# Mutating an antibody Fv against the competence protein ComFB

The target is ComFB from Bacilli: MLTNVMENVARRALQNLIERGYDGCTCERCQNDILAIALNHLPPQYSASPAGEVYIKAKMLEDQAAVDVMQELARAMEIVREHKRHA

The starting antibody Fv is: VH: QITLKESGPTLVKPTQTLTLTCTFSGFSVSSSILQVSWIRQPPGKALEWLALILAADGTFHNPSLKSRLTVTKDTSKNQVVLTMTNMDPVDTATYYCARQNAFFIFNYWGQGTLVTVSS VL: DIQMTQSPSSLSTSVGDRVTITCRASQGISAELAWYQQKPGKAPKLLIYEASTLQSGVASRFSGSGSGTDFTFTISSLQPEDVATYFCQQNLRGPTTFGQGTKLEIK

Co-folded model of the target and the binder:
């Protein structure tokens, strides 16, 4: 099955940030809005095998210099918080 | 090479506010990849995560301490600053700043600074 | 919060021996566990993340295994420089939490 490993990493990182004190809306719609905004600024990392998924995830956990998943999520979280509050 | 160094008072009286700084070398707090946490270790006890600051001014706090913690950055001094209010003897600990990845794994640590809270 | 319980709290053994330390989480954490080494007066050093992946530059005598709630850290052949406190960290949910450590000494 073809999988974008970046999507899985971003979903996990979003849960980490939510559990550590994000005070905006955490409903499914808002989480998907956050993920969409962040993922559109992150390079996709496709894999067609479970072994490939494990390798890509391990590399991402080690490599902080090229892509900053948490920074893109934090930006997306602020955008979604502000848009929801300014209706 | 990236290094972090904590600094601040070593002795604080109960009820006072603690201010600690984390100074960086080989890395800028203005960097788009800033991901720095504060972590403390009471003598002989487990480490306790306190707070995280990200480049886009995102801050996150241990819920049990959130009302007492503020984390900011000072770009002119290349520092991250932790403020903790209403100190108590149970807050006696070595305080560390550390860089982390997206999964709260801490791969670069400062040397730590011991803060004693007593009358 | 997820509690991390390490066993044993201290261990005294000989150079060349195999060392095994365990860590138990109060609820399932998949493989979201790291192991750190801390020498007296020093900051922690990351050894293992994702339960079993060695950090770059860490000696191959260190290893980790497990998933769910039960995790094991192993030193295959103890060296004098391995005298330290070792502790685990869950990074799955809530505030990240740490075990209280296992103090390793040489007889």
């Amino acid at each position: 099955m073809l999988t974008n490993v970046m999507e899985n990493v971003a979903r996990r990182a979003l849960q980490n940030l939510i559990e550590r004190g994000y005070d905006g809306c955490t409903c499914e719609r808002c989480q998907n809005d956050i993920l969409a905004i962040a993922l559109n600024h992150l390079p996709p990392q496709y894999s067609a095998s479970p072994a490939g998924e494990v390798y890509i995830k391990a590399k991402m956990l080690e490599d902080q210099a090229a892509v900053d998943v948490m920074q893109e999520l934090a930006r997306a979280m602020e955008i979604v918080r502000e848009h929801k509050r300014h209706a | 090479q990236i290094t972090l160094k904590e600094s601040g008072p070593t002795l604080v009286k109960p009820t006072q506010t603690l201010t600690l700084t984390c100074t960086f070398s080989g890395f800028s707090v203005s960097s788009s990849i800033l991901q720095v946490s504060w972590i403390r270790q009471p003598p002989g006890k487990a480490l306790e995560w306190l707070a995280l600051i990200l480049a886009a001014d995102g801050t996150f706090h241990n819920p049990s301490l959130k009302s007492r913690l503020t984390v900011t950055k000072d770009t002119s001094k290349n520092q991250v600053v932790l403020t903790m209010t209403n100190m108590d003897p149970v807050d006696t600990a070595t305080y560390y700043c550390a860089r982390q990845n997206a999964f709260f794994i801490f791969n670069y640590w400062g040397q730590g600074t011991l803060v004693t809270v007593s009358s | 919060d997820i509690q991390m319980t390490q066993s044993p709290s201290s261990l005294s053994t000989s150079v060349g021996d195999r060392v095994t330390i365990t860590c138990r989480a109060s609820q399932g954490i998949s493989a979201e566990l790291a192991w750190y080494q801390q020498k007296p007066g020093k900051a922690p050093k990351l050894l293992i993340y994702e339960a079993s992946t060695l950090q770059s530059g860490v000696a191959s005598r260190f290893s980790g295994s497990g998933s769910g709630t039960d995790f094991t850290f192993t030193i295959s052949s103890l060296q004098p420089e391995d005298v330290a406190t070792y502790f685990c960290q869950q990074n799955l949910r809530g505030p990240t939490t740490f075990g209280q450590g296992t103090k390793l000494e040489i007889k």

All structures and binding effects described here come from a predictive model, with no laboratory measurement behind them. Antibody residues are marked HC (heavy chain) or LC (light chain), and unmarked residues belong to the target. Numbering runs sequentially along each chain and follows no antibody scheme.

## The site

The Fv sits on a mostly helical surface of ComFB. In CDR-H3, HC Phe103 rests against Val9, Arg12 and Leu61, while HC Phe104 meets Asn16, Arg20 and Met70. In CDR-H2, HC Leu54 covers Met70 and Gln71, and HC Phe60 lies against Leu17 and Arg20. LC Glu32 and LC Glu50 form salt bridges with Lys57, and the backbone of CDR-L3 hydrogen-bonds to Arg12, Glu19 and Arg20.

Each candidate is built from, and compared with, the best design so far, called the parent.

## Candidate 1: HC A55Q/LC T96S

The predicted effect of HC A55Q/LC T96S on binding is positive. In CDR-H2, HC Gln55 keeps the backbone hydrogen bond that alanine makes to Gln71. In CDR-L3, LC Ser96 only grazes Arg20, as threonine does, and nearby LC Gly94 loses its backbone hydrogen bond to that arginine. These contacts do not explain the gain, and neither mutation can be credited alone. Both carry forward.

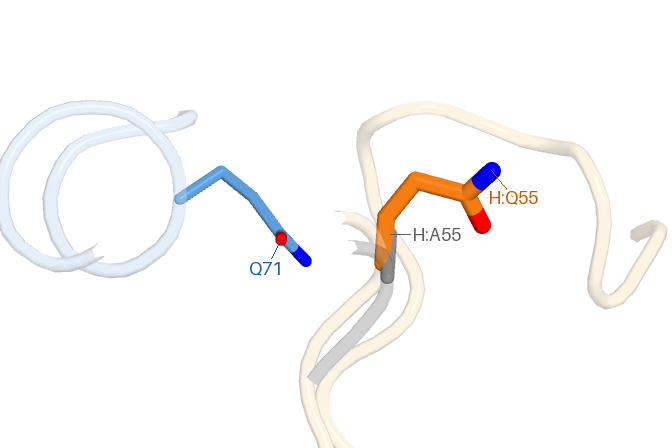
HC A55Q is shown beside target Gln71, with the old side chain in gray, the new one in orange and the target in blue. Here and below, any dashes link polar atoms that lie close in one sampled model; some don't hold up in repeat predictions, and the text doesn't count them.

## Candidate 2: HC L52R

Set against the parent, the HC L52R variant is predicted to be far inferior in binding. HC Leu52, in CDR-H2, lightly touches Leu17 and Met70. With arginine there, the model finds no reliable placement for the Fv. A long, charged side chain probably fits poorly beside these hydrophobic residues. The parent stays.

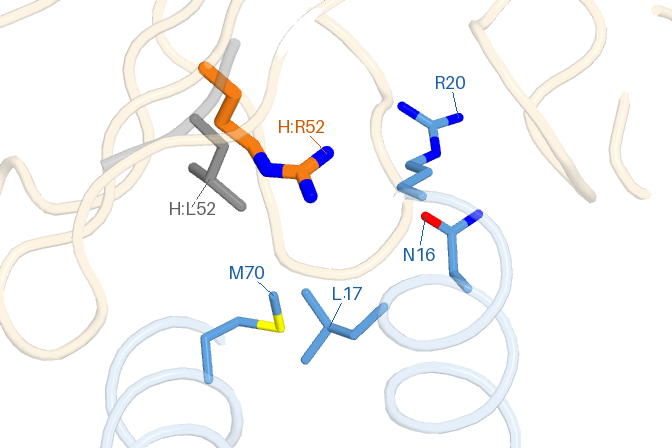
HC L52R is shown with target Asn16, Leu17, Arg20 and Met70.

## Candidate 3: HC F60L/I105L

HC F60L/I105L is likely, by prediction, to be highly detrimental to binding. In the parent, HC Phe60 lies against Leu17, Arg20 and Met77, whereas HC Ile105 in CDR-H3 has no consistent target contact. The variant's pose is too uncertain to read. Losing the broad aromatic ring is a plausible cause, but a change in the shape of CDR-H3 could also contribute. Neither mutation is kept.

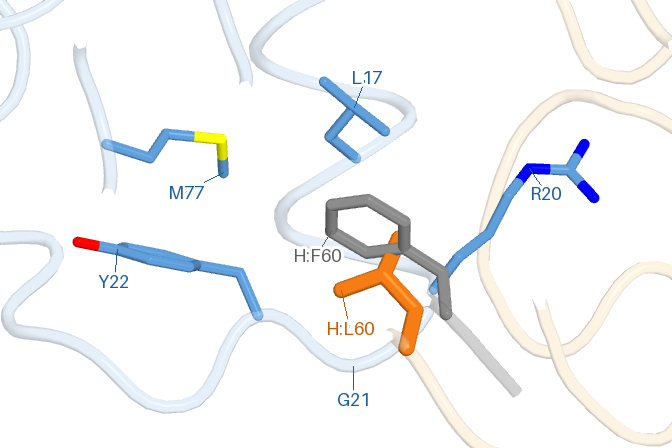
HC F60L is shown with target Leu17, Arg20, Gly21, Tyr22 and Met77.

## Candidate 4: HC G58M

With HC G58M, the complex is predicted to form more readily. Glycine at this CDR-H2 position only brushes Ala74, while methionine extends across Ala74, Met77 and Arg81. Nearby, HC Leu54 trades Gln71 for Ala74, and HC Phe60 gains contact with Tyr22. The flexible, nonpolar side chain seems to cover helix surface that glycine leaves open. This candidate becomes the parent.

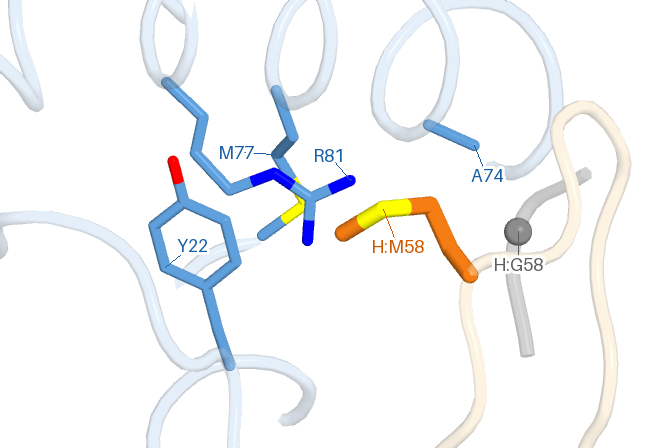
HC G58M is shown with target Tyr22, Ala74, Met77 and Arg81.

## Candidate 5: HC F103D/LC G94S

For HC F103D/LC G94S, the model expects binding to fall sharply. The parent's HC Phe103 nestles among Val9, Arg12, Lys57 and Leu61, and the backbone of LC Gly94 hydrogen-bonds to Glu19. No dependable complex emerges for the variant. Despite the basic residues nearby, aspartate probably cannot replace a ring lying against nonpolar atoms, although the serine may share the blame. Both mutations are dropped.

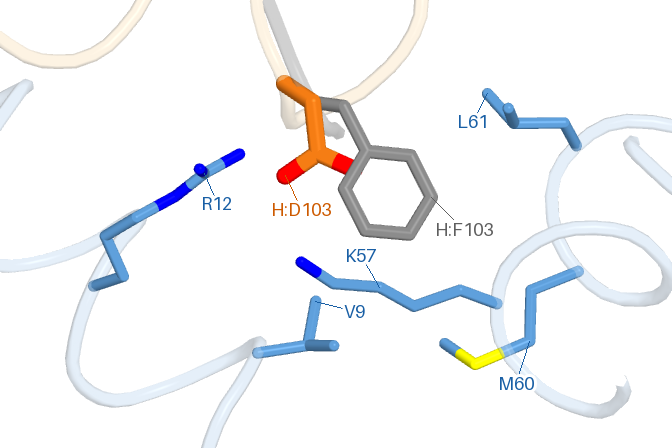
HC F103D, laid onto the parent's pose, is shown with target Val9, Arg12, Lys57, Met60 and Leu61.

## Candidate 6: HC Q35R/F103P

The modelled grip of the HC Q35R/F103P variant loosens greatly. HC Gln35, in CDR-H1, contacts Met70 in the parent, and HC Phe103 holds the patch around Val9 and Leu61. The variant cannot be placed with confidence. Arginine brings bulk and charge next to Met70, while proline removes the ring and constrains the CDR-H3 backbone, so either could be responsible. The parent is unchanged.

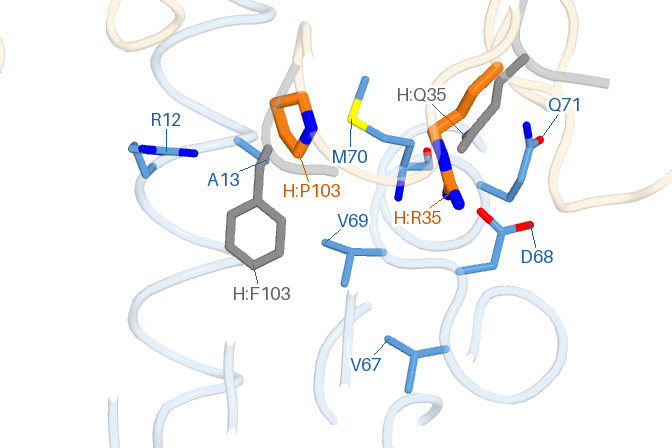
HC Q35R/F103P, laid onto the parent's pose, is shown with target Arg12, Ala13, Val67, Asp68, Val69, Met70 and Gln71.

## Candidate 7: HC Q55Y/LC Y49H

The computed effect of HC Q55Y/LC Y49H on binding is neutral. HC Tyr55 gives up the backbone hydrogen bond to Gln71 and merely skims Gln71, Ala74 and Arg75. In the framework, LC His49 keeps tyrosine's contact with Leu61 but loses Ala58. HC Met58 also lets go of Arg81. These contacts may matter little, or the mutations may offset each other. Neither is carried forward.

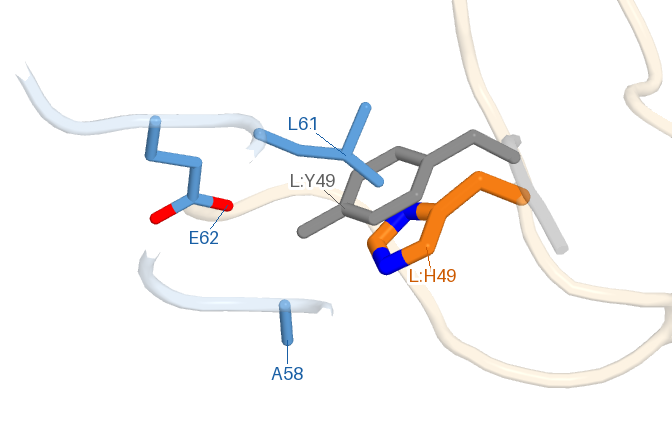
LC Y49H is shown with target Ala58, Leu61 and Glu62.

## Candidate 8: LC A31D

Compared with the parent, the LC A31D variant is about indistinguishable in predicted binding. Neither alanine nor aspartate at this CDR-L1 position makes lasting contact with ComFB, so the added charge presumably faces solvent. The parent is retained.

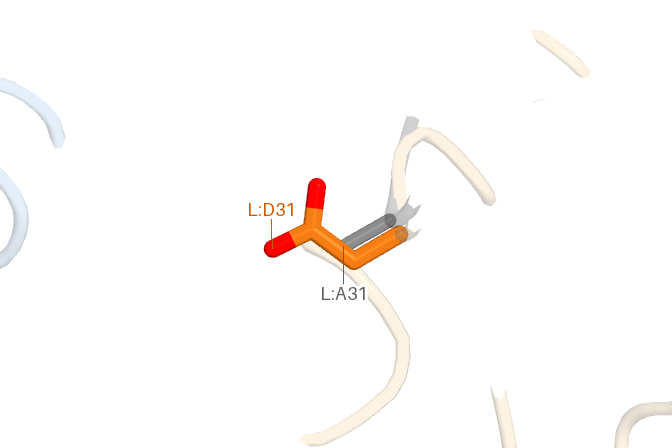
LC A31D is shown with no target residue close enough to be drawn.

## Candidate 9: LC Q55Y

LC Q55Y is expected to be beneficial for binding. Glutamine at this CDR-L2 position has no steady partner on the target, whereas tyrosine settles against Leu61 and Glu62. HC Asn107 gains a hydrogen bond to the Leu61 backbone and HC Ile2 reaches Gln64, while LC Glu32 loses its salt bridge with Lys57. Enclosing Leu61 more fully appears to outweigh that loss. This candidate is the new parent.

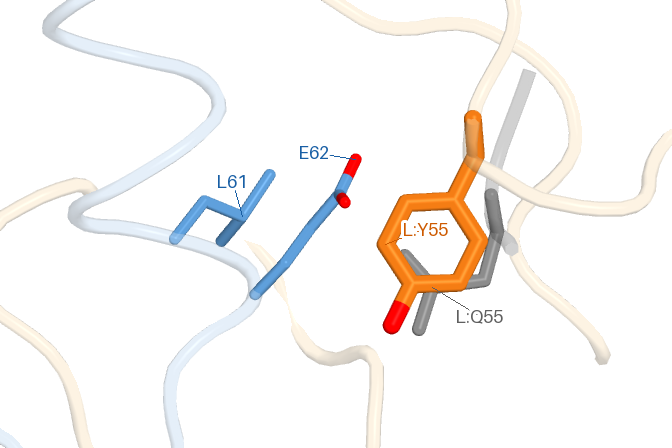
LC Q55Y is shown with target Leu61 and Glu62.

## Candidate 10: HC N101V/F104Y

With HC N101V/F104Y, the complex is predicted to form far less readily. In the parent's CDR-H3, HC Asn101 grazes Leu61 and Met70, and HC Phe104 sits among Asn16, Leu17, Arg20 and Met70. The variant yields no trustworthy pose. Tyrosine's hydroxyl may be hard to accommodate in that pocket, or the branched valine may distort the loop; this pair cannot separate the two. Both are discarded.

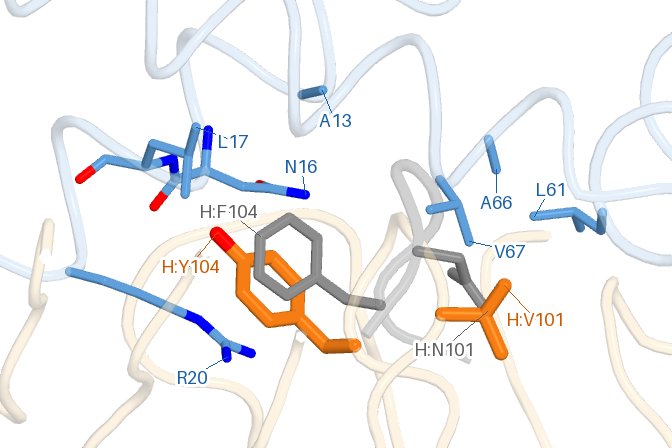
HC N101V/F104Y is shown with target Ala13, Asn16, Leu17, Arg20, Leu61, Ala66 and Val67.

## Candidate 11: HC N101D/LC A31D

For HC N101D/LC A31D, the model expects binding to rise. HC Asp101 rests on Ala66, replacing asparagine's faint contacts with Leu61 and Met70. HC Gln35 gains a hydrogen bond to the Val67 backbone, HC Arg99 meets Val67, and HC Leu52 meets Arg20. In exchange, HC Ile2 and HC Tyr108 leave Gln64, and LC Tyr55 leaves Glu62.

LC Asp31 still has no stable target contact and is neutral alone in candidate 8. HC N101D is therefore the likelier cause, perhaps by reseating CDR-H3 against the helix. Both mutations pass into the new parent.

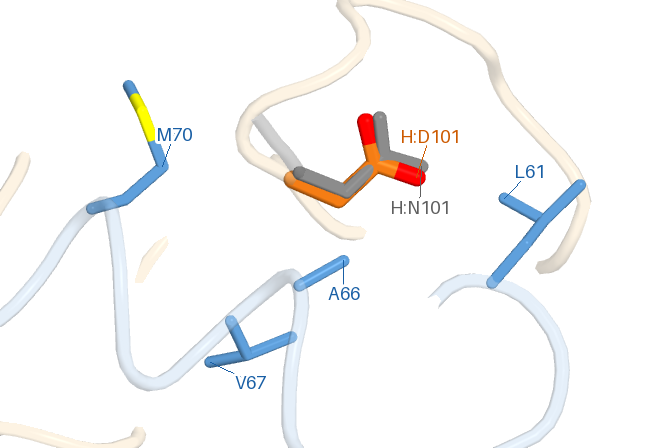
HC N101D is shown with target Leu61, Ala66, Val67 and Met70.

## Candidate 12: HC F104V

The predicted grip of the HC F104V variant loosens severely. HC Phe104 spans Ala13, Asn16, Leu17, Arg20 and Met70, but valine reaches only Asn16. HC Gln35 also loses its hydrogen bond and packing with Gln71, and HC Leu52 loses Arg20. Valine is hydrophobic, yet apparently too short to fill the space between these target helices. The parent stays.

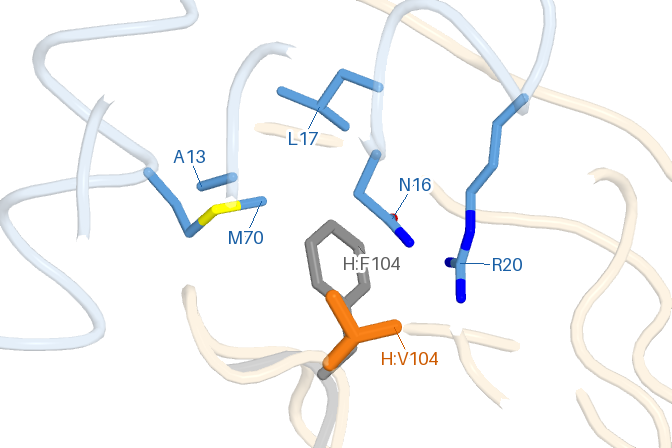
HC F104V is shown with target Ala13, Asn16, Leu17, Arg20 and Met70.

## Candidate 13: HC F103W/F104V

The predicted effect of HC F103W/F104V on binding is strongly negative. HC Trp103 keeps phenylalanine's contacts with Val9, Lys57, Met60 and Leu61 but misses Ala66, and HC Val104 again reaches only Asn16. HC Asp101 gains Leu61, while HC Gln35 loses Gln71 and HC Leu54 loses Met70. Since HC F104V is very damaging alone, we learn only that tryptophan does not rescue it. Neither mutation is kept.

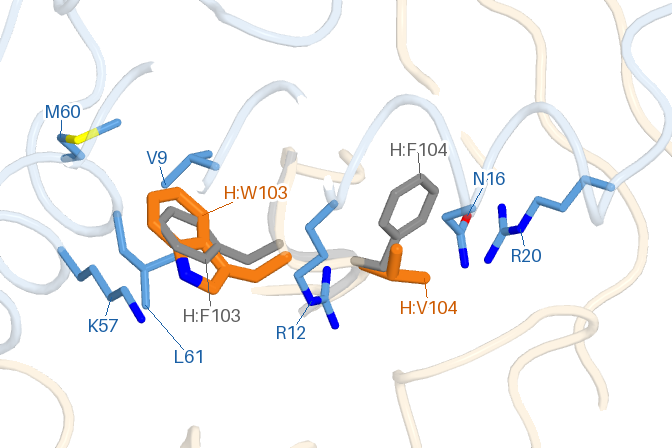
HC F103W/F104V is shown with target Val9, Arg12, Asn16, Arg20, Lys57, Met60 and Leu61.

## Candidate 14: HC L54I/LC G94E

Set against the parent, HC L54I/LC G94E is inferior in computed binding. HC Ile54 touches Leu17, Met70 and Ala74, just as leucine does. LC Glu94 leans on Arg20 but lacks glycine's backbone hydrogen bonds to Asn16 and Glu19, and LC Ser96 loses a hydrogen bond to Arg20. New contacts from HC Ile33 to Gln64 and LC Ser56 to Glu62 do not compensate. The disturbed CDR-L3 bonding is a plausible cause, though neither mutation is tested alone. Both are dropped.

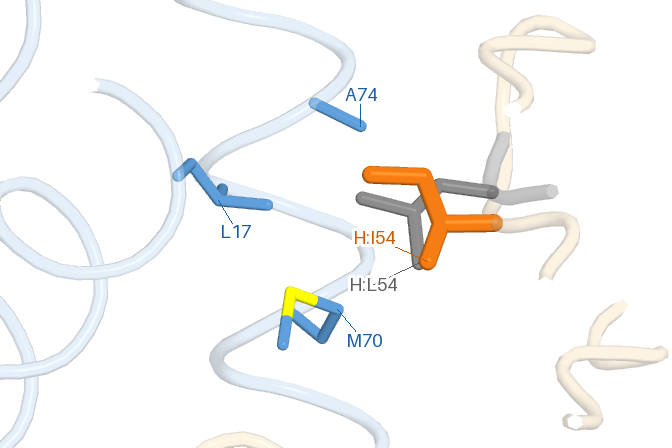
HC L54I is shown with target Leu17, Met70 and Ala74.

## Candidate 15: LC E32K

LC E32K is expected to be highly detrimental to binding. In the current parent, LC Glu32 of CDR-L1 forms a salt bridge with Arg12. With lysine, the model settles on no convincing pose. Reversing the charge probably turns attraction into repulsion near Arg12 and Lys57. The glutamate stays.

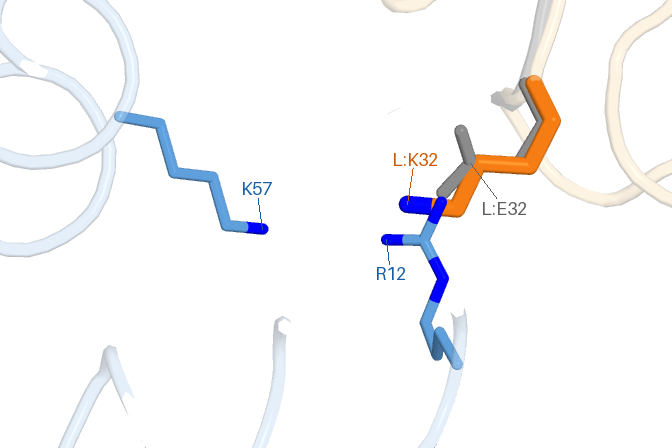
LC E32K, laid onto the parent's pose, is shown with target Arg12 and Lys57.

## Candidate 16: LC L92Y

With LC L92Y, the complex is predicted to form about as readily as before. Leucine at this CDR-L3 position skims Asn16 and Glu19, whereas tyrosine lies against Arg12 and bonds to it through the backbone. LC Ser56 gains a hydrogen bond to Glu62, but HC Trp49 loses Arg20, HC Phe104 loses Ala13 and LC Tyr49 loses Ala58. Gains and losses seem to cancel, and the parent is retained.

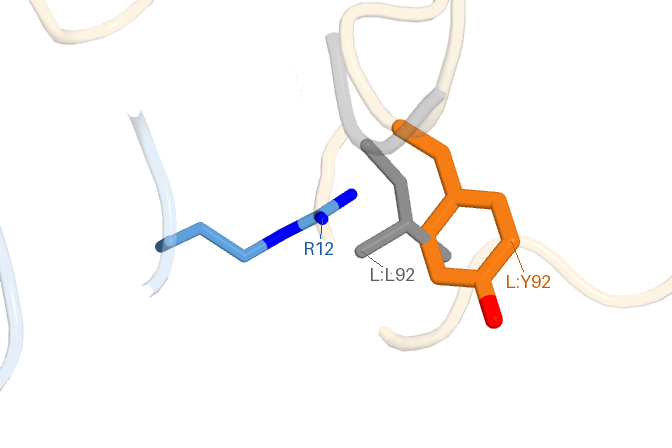
LC L92Y is shown with target Arg12.

## Candidate 17: HC L54G

For HC L54G, the model expects binding to fall steeply. HC Leu54 covers the hydrophobic patch of Leu17, Met70 and Ala74, while glycine makes no persistent contact. Removing the side chain probably leaves this patch uncovered and may also make CDR-H2 more flexible. The mutation is rejected.

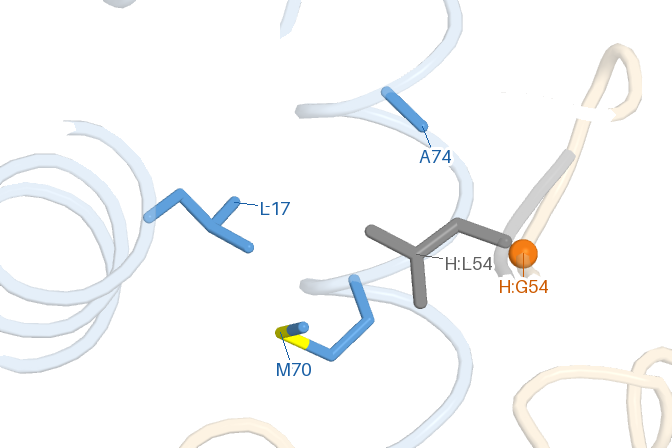
HC L54G is shown with target Leu17, Met70 and Ala74.

## Candidate 18: HC F104T

The modelled grip of the HC F104T variant loosens greatly. Threonine only brushes Asn16 and Arg20, giving up the ring's contacts with Ala13, Leu17 and Met70. HC Leu52 loses Arg20, LC Tyr49 loses Ala58 and LC Gly94 loses its bond to Glu19. A new salt bridge from LC Asp31 to Arg12 does not make up the difference. As with valine, a small branched side chain seems unable to fill the pocket. The parent stays.

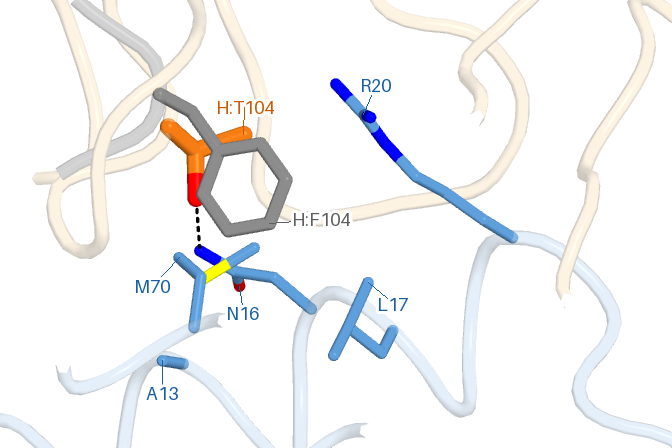
HC F104T is shown with target Ala13, Asn16, Leu17, Arg20 and Met70.

## The resulting design

Candidate 11 is the best design overall. It carries HC A55Q/G58M/N101D and LC A31D/Q55Y/T96S. Its interface is modelled with confidence, and its predicted binding is far better than that of the starting Fv.

Its sequence is: VH: QITLKESGPTLVKPTQTLTLTCTFSGFSVSSSILQVSWIRQPPGKALEWLALILQADMTFHNPSLKSRLTVTKDTSKNQVVLTMTNMDPVDTATYYCARQDAFFIFNYWGQGTLVTVSS VL: DIQMTQSPSSLSTSVGDRVTITCRASQGISDELAWYQQKPGKAPKLLIYEASTLYSGVASRFSGSGSGTDFTFTISSLQPEDVATYFCQQNLRGPSTFGQGTKLEIK

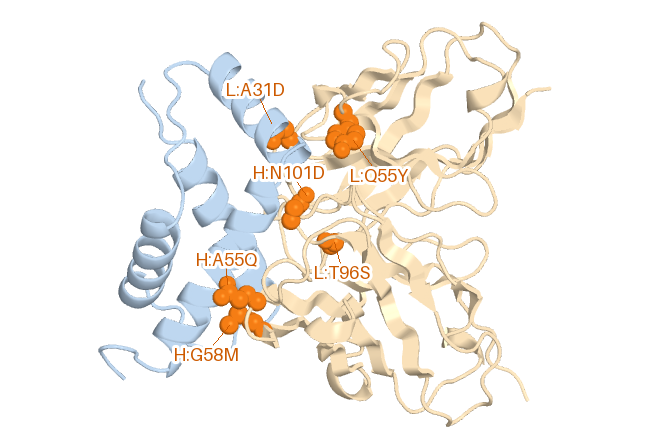
The whole final complex is shown with the target in pale blue, the Fv in pale orange and the side chains that differ from the start as orange spheres.

## What ComFB wants from a binder

The predictions favor a well-filled hydrophobic center over Leu17 and Met70. The clearest evidence is for the aromatic ring of HC Phe104 and the aliphatic side chain of HC Leu54, since shrinking either alone is very costly. HC Phe103, near Val9 and Leu61, and HC Phe60, near Leu17 and Arg20, also appear to carry the interface, although they are only mutated in pairs.

Around that center, the model favors side chains that cover more surface: methionine at HC 58 against Met77, and tyrosine at LC 55 against Leu61. Aspartate at HC 101, beside Ala66, probably helps as well. The favored design meets Arg12 and Lys57 with acidic LC Glu32 and LC Glu50, and keeps LC Gly94 with its backbone bonds to Asn16 and Glu19.

The predictions argue against small residues at HC 104, glycine at HC 54, arginine at HC 52 and a positive charge at LC 32. Less directly, they also argue against removing the rings at HC 60 and HC 103 or replacing LC Gly94.